The target is bacterial tRNA pseudouridine synthase A.

Target sequence: MPKNFKLTIEYDGSSYHGWQRQKNLHTIQEEIEKALMRMTGNKVSLTGSGRTDAGVHAFGQVASFHCNTNLLPEEFYRGLNSLLPDDIVIKECKEVDEKFHARYDVKSKIYEYRILNCKTPAAIGRQYAWFIRKKLDLNAMESAVSHIIGEHDFKAFEGTGSPRLHTTRNVMNAKIEQKNTNCLYFEIEADGFLRFMVRNIVGTLVDVGLDKITPDDFKQILISKDRNKAGATAPPHGLFLMHVKY

Starting binder sequence: MLTPRQIEVAEMLLKRAVERWRQLRADYAAAVRNARDHSSEANERRIERLEQDIFEIEHLIEELFDILGDDDA

This is the structural model for those sequences.
């Protein structure tokens, strides 16, 4: 029977060249498609909710695939987890409507960015946070973050490449918190993201935290729509795709 | 490098491609259900054509997403 399946996927991106399958590169999509081929005997095209670049992690990536099969969601769940490397885990498999498209139907996504802010770098866990030695001004960063909530043109935070027709996005929530002594967590939920948008926002927020620019300067950068005024792109290893909403 | 007009056209084409993909998926599911009840060479040819059409539209959708460059990382 022709069926449509939705996977919720956790992965450590450290050893991968991103989500998207690329010739001669080791990717998350390729590993899952190979496992699906082994289970079904047929080539299966997997569509992710969005691409994550090399080194970016996910707790809640979503992907969908169609398959003419008698296999049940529980069998895909157990079988994929048996075949996949330890750094890729299927957290859930569901049968969904035939018309469901994991990328096109996204309503919002939640990203988290982790910063380790202390005098001494970490050896253990260094692949999951951006280390910054100099003390960051969290209050200033919180003030800056408040400016991105709502509907804005985020062109100032768009990476170079293939720009979209319009660069307006709705940020439904954004915050930065200190959850323990040395760790800052930036969270953002939006209806869509421009290329490198989260990492460019974080890079610019760090400039605020380092007192290189003020929170009002951050607002002016957003208004300017000029990428050249924003900060450097934050490293990928601090970034996590947390959740995708439909 | 795409111009603003080319981006607008690509977004319109993506919407239309997804609408066609959804119709093809519905037609495929109906054709497979019908073939389980009424196996014939005509039903098999229709299923094969639908499989080819779905393959082609899925490839186009991926190309349009690539052109639009809407990545989150």
């Amino acid at each position: 029977m022709p069926k449509n399946f939705k996977l919720t996927i956790e992965y450590d991106g450290s050893s991968y060249h991103g989500w998207q399958r690329q010739k001669n590169l080791h990717t998350i999509q390729e590993e899952i498609e190979k496992a699906l081929m082994r289970m079904t005997g047929n080539k299966v095209s997997l569509t992710g909710s969005g691409r994550t670049d090399a080194g970016v992690h996910a707790f809640g990536q979503v992907a969908s695939f169609h398959c003419n099969t008698n296999l049940l969601p529980e069998e895909f769940y157990r079988g994929l987890n048996s075949l996949l490397p330890d750094d890729i885990v299927i957290k859930e498999c569901k049968e969904v409507d035939e018309k469901f498209h994991a990328r096109y139907d996204v309503k919002s996504k939640i990203y988290e960015y982790r910063i380790l802010n202390c005098k001494t770098p970490a050896a253990i866990g260094r692949q999951y946070a951006w280390f910054i030695r100099k003390k960051l001004d969290l209050n200033a960063m919180e003030s800056a973050v408040s400016h991105i909530i709502g509907e804005h043109d985020f062109k100032a935070f768009e990476g170079t490449g293939s720009p979209r027709l319009h660069t307006t996005r709705n940020v439904m929530n954004a915050k930065i918190e200190q959850k323990n002594t040395n760790c800052l967590y930036f969270e953002i939920e939006a209806d869509g993201f421009l290329r490198f948008m989260v990492r460019n926002i974080v890079g610019t927020l760090v400039d605020v935290g380092l007192d290189k620019i003020t929170p009002d300067d951050f607002k002016q950068i957003l208004i300017s729509k000029d990428r050249n005024k924003a900060g450097a792109t934050a490293p990928p290893h601090g970034l996590f795709l947390m959740h995708v909403k439909y | 490098m795409l111009t603003p007009r080319q981006i607008e056209v690509a977004e319109m084409l993506l919407k239309r491609a997804v609408e066609r993909w959804r119709q093809l998926r519905a037609d495929y599911a109906a054709a497979v259900r019908n073939a389980r009840d009424h196996s014939s060479e005509a039903n098999e040819r229709r299923i094969e054509r639908l499989e080819q059409d779905i393959f082609e539209i899925e490839h186009l959708i991926e190309e349009l997403f690539d052109i639009l460059g809407d990545d989150d990382a």

All structures and binding outcomes here are computed predictions, and none has been tested experimentally.

## Design 1

With Arg25 to Thr and Ile61 to Gly engineered into the starting binder, the target is predicted to find it a far looser partner. Binder Arg25 originally packs against and hydrogen-bonds to target His66, while binder Ile61 only grazes target His101. The mutant cannot be placed reliably on the target. Threonine's short reach or glycine's weakening of the second helix could be responsible, and neither mutation is kept.

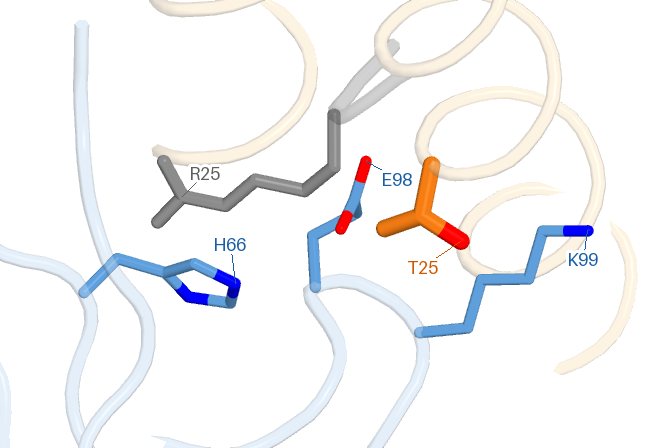
Arg25 to Thr beside target His66, Glu98 and Lys99, with the old side chain gray, the new one orange and target residues blue. Here and below, any dashes link polar atoms that lie close in one sampled model; the text follows the consensus of the predictions, so the two can differ.

## Design 2

Ala73 to Trp is predicted to be binding-neutral relative to the starting design. At the binder's C-terminus, the indole packs against target Arg51, Asp53 and Arg195, where alanine makes only glancing contacts. Binder Glu11, however, loses its salt bridge to target Arg164, which may offset the added packing. Alanine stays.

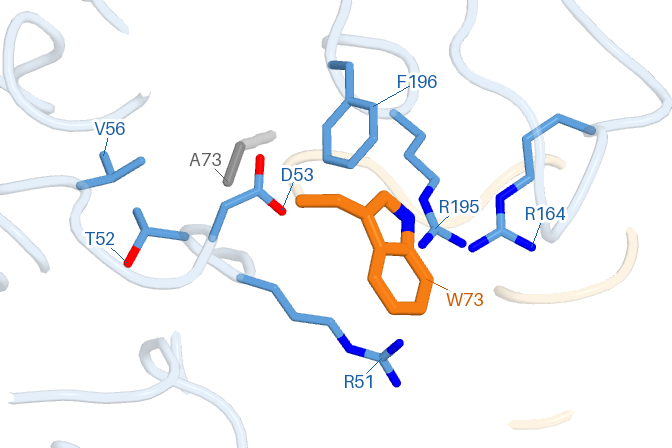
Ala73 to Trp near target Arg51, Asp53, Arg195 and Phe196.

## Design 3

For predicted binding to the target, Ala73 to Gln is beneficial, and this becomes the best design so far. Glutamine packs against target Tyr111, Phe196 and Val198 and hydrogen-bonds to the backbone of target Leu194, Met197 and Val198. Its own backbone pairs with that of target Arg51. Since tryptophan brings no gain, the site probably rewards a slender amide that can reach backbone groups more than it rewards bulk.

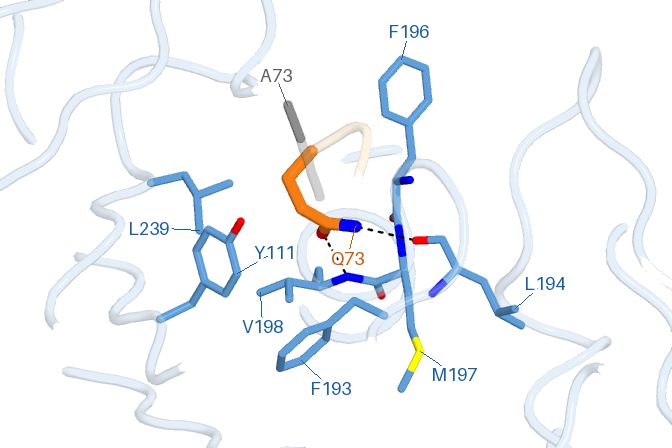
Ala73 to Gln among target Tyr111, Leu194, Phe196, Met197 and Val198.

## Design 4

With Ala29 to Gly and Arg36 to Glu, modelled binding holds steady against the best design so far. These first-helix positions lose most of their packing on target Pro2 and Met1, respectively, suggesting that both contacts contribute little. The pair is not retained.

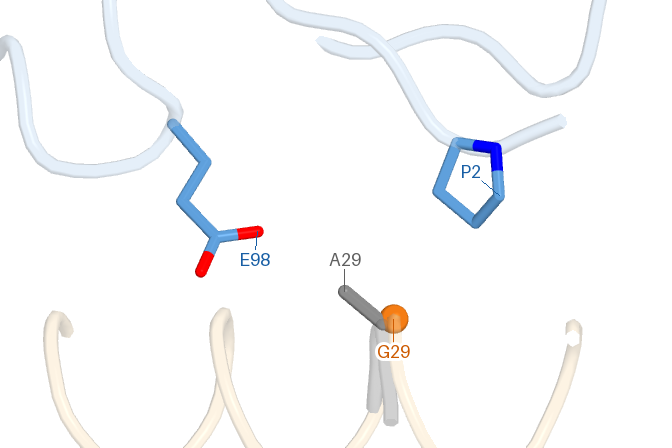
Ala29 to Gly near target Pro2 and Glu98.

## Design 5

The Ile7 to Leu variant is expected to be affinity-neutral. Early in the binder's first helix, isoleucine rests against target Leu165 and His166, whereas leucine keeps only the His166 contact. The exact branching of this side chain seems unimportant, and isoleucine remains.

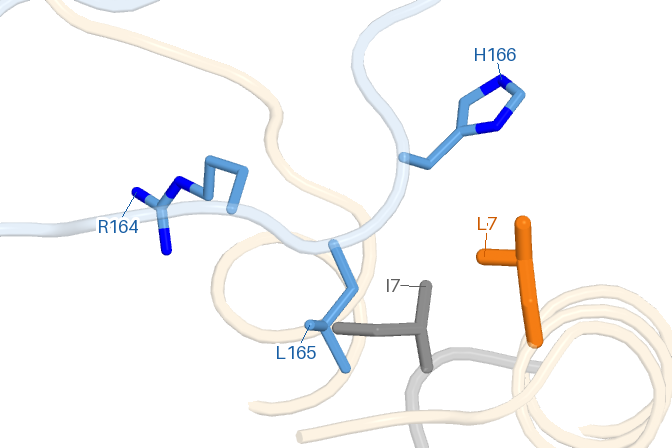
Ile7 to Leu beside target Arg164, Leu165 and His166.

## Design 6

If Trp21 to Asp and Leu68 to Tyr are introduced, the target is predicted to hold the binder far more loosely than the best design so far. Binder Trp21 lies against target His66, Lys99, Phe100 and His101, and the backbone of binder Leu68 hydrogen-bonds to target Arg164. No dependable bound arrangement emerges for the mutant. Replacing a broad aromatic surface with a small carboxylate is a plausible cause, although tyrosine may contribute. Both mutations are dropped.

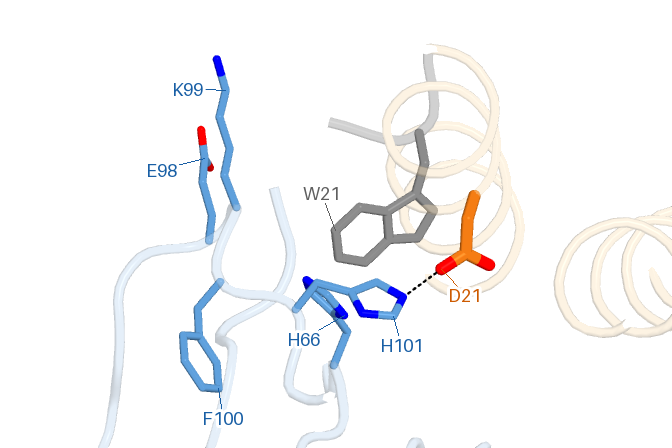
Trp21 to Asp facing target His66, Lys99, Phe100 and His101.

## Design 7

Asp72 to Val is neither a gain nor a loss for predicted binding. In the binder's tail, valine gives up salt bridges to target Arg51 and Arg195, packs against target Arg51, Asp53 and Phe196, and preserves the backbone hydrogen bond with Phe196. Nonpolar contact apparently compensates for the missing charge. Aspartate is retained.

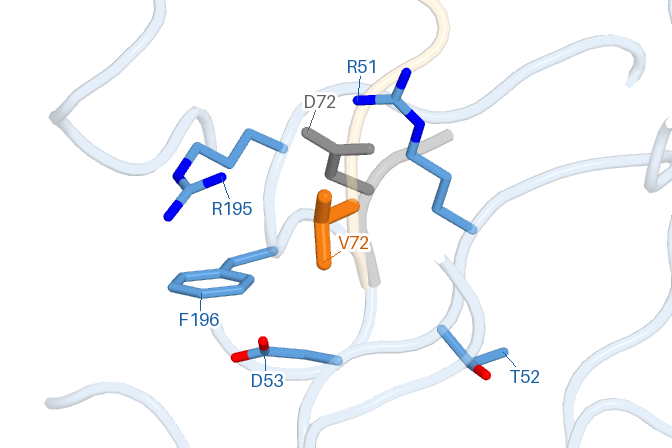
Asp72 to Val near target Arg51, Asp53, Arg195 and Phe196.

## Design 8

For computed binding, Arg25 to Ser with Leu68 to Glu is detrimental, and the pair is discarded. Serine hardly reaches target His66, against which arginine packs. Binder position 68 loses its backbone hydrogen bond to target Arg164 and only brushes target Arg169. Either loss could matter, though this is the second design with a small residue at binder position 25 to fare poorly.

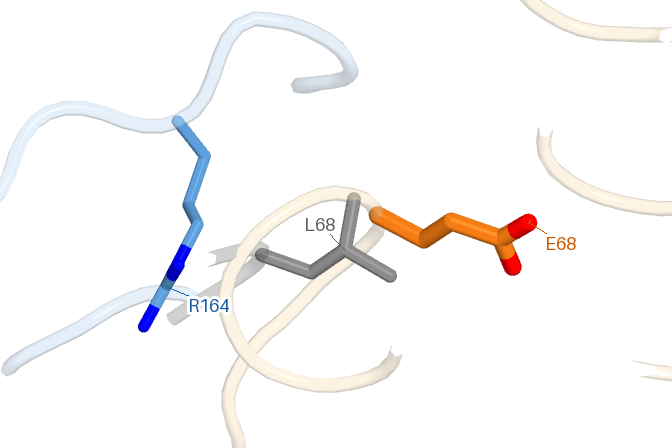
Leu68 to Glu beside target Arg164.

## Design 9

With Val18 to Tyr and Ala26 to Arg, predicted binding deteriorates versus the best design so far. In the first helix, tyrosine keeps valine's packing on target Tyr104, adds target His101 and hydrogen-bonds to target Asp105. However, the new arginine brings positive charge close to target Lys99, and binder Arg22 loses its salt bridge to Asp105 and its hydrogen bond to the Lys99 backbone. These costs may outweigh the added contacts, and neither mutation is kept.

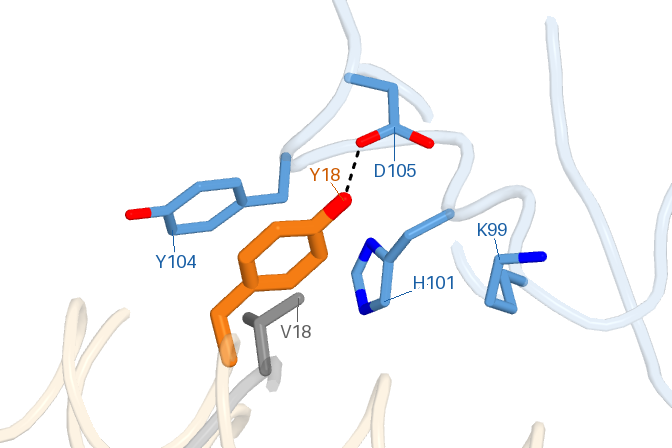
Val18 to Tyr near target Lys99, His101, Tyr104 and Asp105.

## Design 10

The variant combining Glu11 to Lys and Arg25 to Trp is predicted to enhance affinity and becomes the best design so far. Binder position 11 only skims target His166 with either charge. Tryptophan packs on target His66, as arginine does, and binder Glu58 gains a hydrogen bond to target Ser45. An indole may complement the histidine ring well, consistent with the poorer designs carrying threonine or serine here, but neither mutation is tested alone.

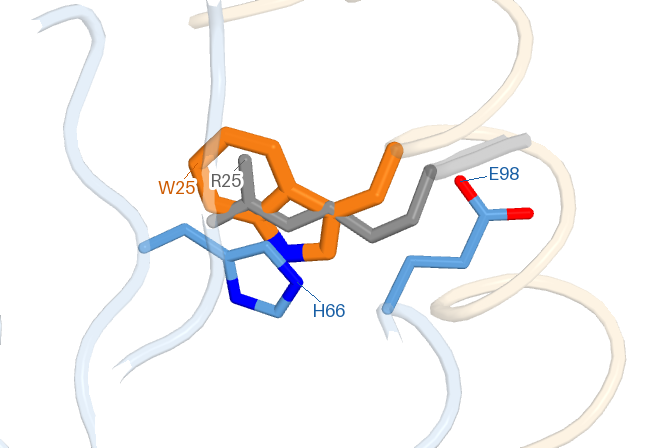
Arg25 to Trp beside target His66 and Glu98.

## Design 11

Once Ala29 to Ile and Phe65 to Leu are built in, the binder is expected to be a looser partner than design 10, so neither carries forward. Isoleucine adds target Glu98 to alanine's contact with target Pro2. In the second helix, leucine still packs on target Arg103 and Tyr104, but without an aromatic face. Binder Glu62 and Asp66 gain salt bridges to Arg103, while binder Gln73 loses its backbone bond with target Asp53 and its packing on target Val198. The Glu58 bond to target Ser45 also disappears, so a subtle repositioning may be the cause.

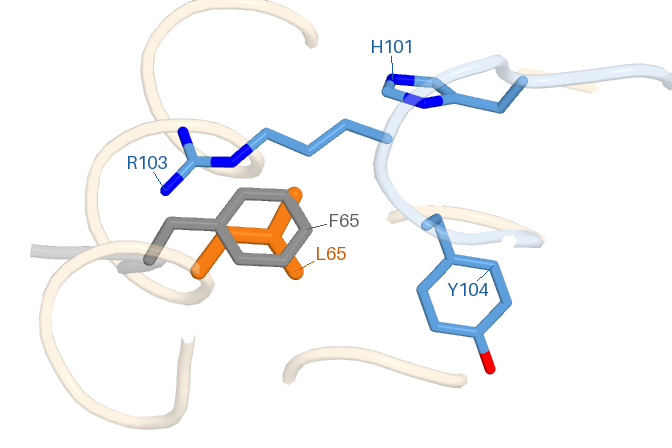
Phe65 to Leu near target His101, Arg103 and Tyr104.

## Design 12

Ile7 to Val together with Arg33 to Lys is binding-neutral in the predictions. Valine preserves the contact with target His166, and lysine packs on target Met1, which arginine scarcely meets. Binder Asp71 also settles against target Arg195. These small additions bring no evident benefit, and the pair is set aside.

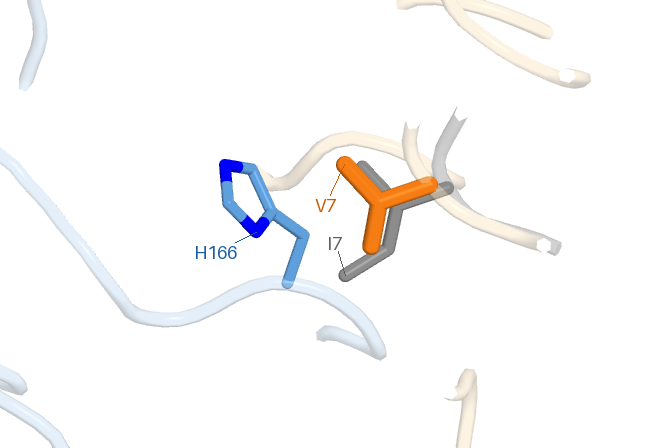
Ile7 to Val beside target His166.

## Design 13

For modelled binding, Ile7 to Val alone is neutral and is not adopted. The contact with target His166 persists, and binder Asp71 again packs on target Arg195, so that shift does not require binder Lys33. All three branched aliphatic residues appear adequate at position 7.

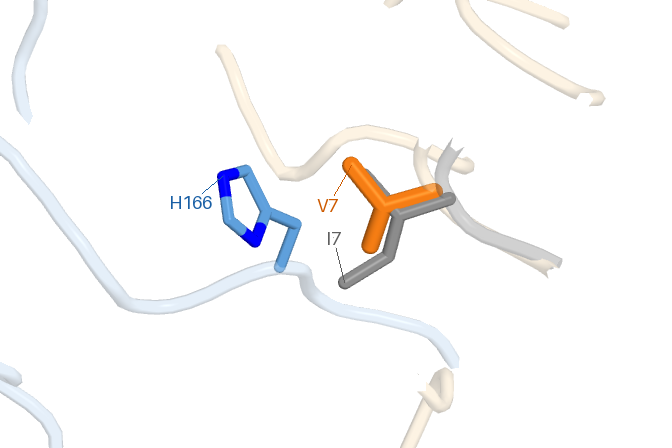
Ile7 to Val, as a single mutation, next to target His166.

## Design 14

With Gln6 to Glu, predicted binding stays level with the best design so far. Neither side chain at this first-helix position makes a persistent target contact, which probably explains why the added charge is tolerated. Glutamine stays.

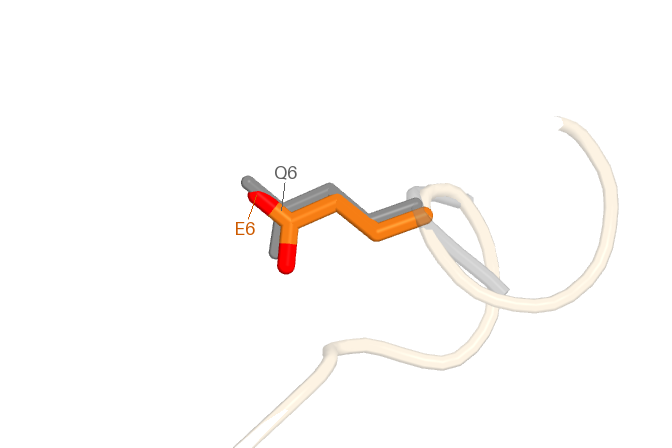
Ser-free close-up aside, Gln6 to Glu is shown with no target residue near enough to draw.

## Design 15

The Ser39 to Pro variant is computed to leave affinity essentially unchanged and is not kept. The position lies in the loop between the binder's helices and has no lasting target contact with either residue. Binder Asp72 loses its salt bridge to target Arg51, a pairing that design 7 also suggests is dispensable.

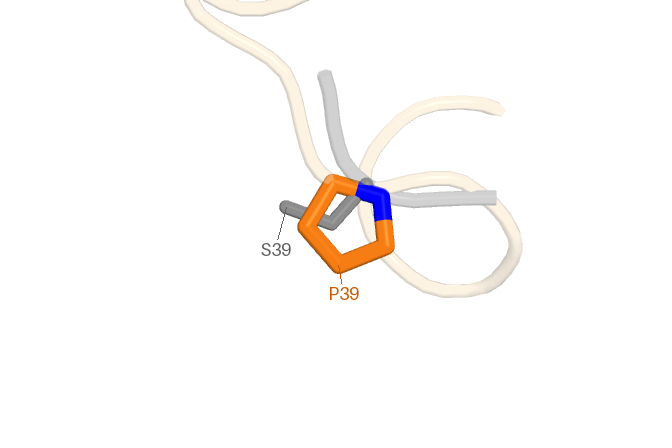
Ser39 to Pro, with no target residue close enough to be shown.

## Design 16

If Phe65 to Asp and Ile67 to Met are introduced, the target is predicted to find the binder a far looser partner, and both are dropped. Aspartate trades packing on target Arg103 and Tyr104 for salt bridges to target Arg51 and Arg103 and a hydrogen bond to Tyr104. Methionine loses isoleucine's faint contact with target Leu165 and His166. Contacts shift elsewhere too, with binder Ala29 leaving target Pro2 and binder Glu58 leaving target Ser45. Together with design 11, this suggests that neither charge pairing nor aliphatic packing replaces the ring at position 65, although each design carries a second mutation.

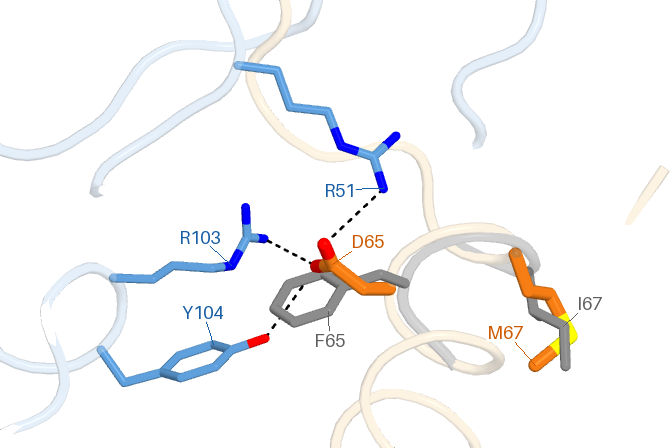
Phe65 to Asp and Ile67 to Met, with the old binder laid onto the new pose, near target Arg51, Arg103 and Tyr104.

## What the predictions favor

The best design overall is design 10, which carries Glu11 to Lys, Arg25 to Trp and Ala73 to Gln. It is predicted to bind far better than the starting design, with a confidently modelled interface.

Final binder sequence: MLTPRQIEVAKMLLKRAVERWRQLWADYAAAVRNARDHSSEANERRIERLEQDIFEIEHLIEELFDILGDDDQ

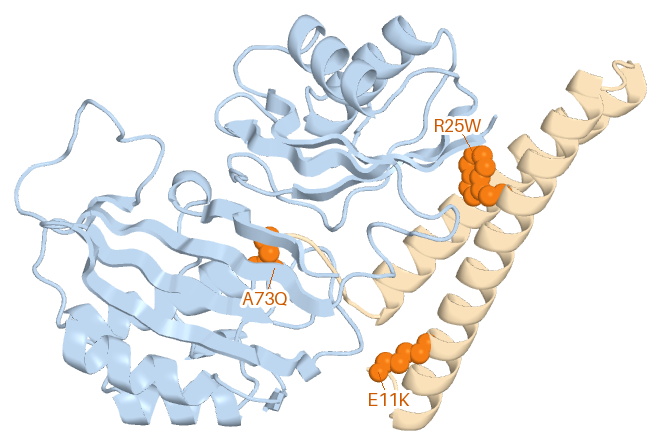
The whole final complex, with the target pale blue, the binder pale orange and side chains that differ from the start as orange spheres.

The predictions favor glutamine at binder position 73, bonding to the target backbone at Leu194, Met197 and Val198, the only gain traced to a single mutation. With less certainty, they favor aromatic side chains along the helices: Trp21 against target His66, Phe100 and His101, Trp25 against His66, and Phe65 against target Arg103 and Tyr104. Binder Arg22 links target Lys99 and Asp105, while the acidic binder residues Asp66, Asp71 and Asp72 meet target arginines, although position 72 also accepts valine.

Binder positions 6, 7 and 39 tolerate the substitutions tried. The paired mutations argue against small residues at binder positions 21 and 25, removing the ring at 65, and placing positive charge beside target Lys99. Extra bulk or additional salt bridges do not by themselves ensure better predicted binding, particularly when established contacts are lost.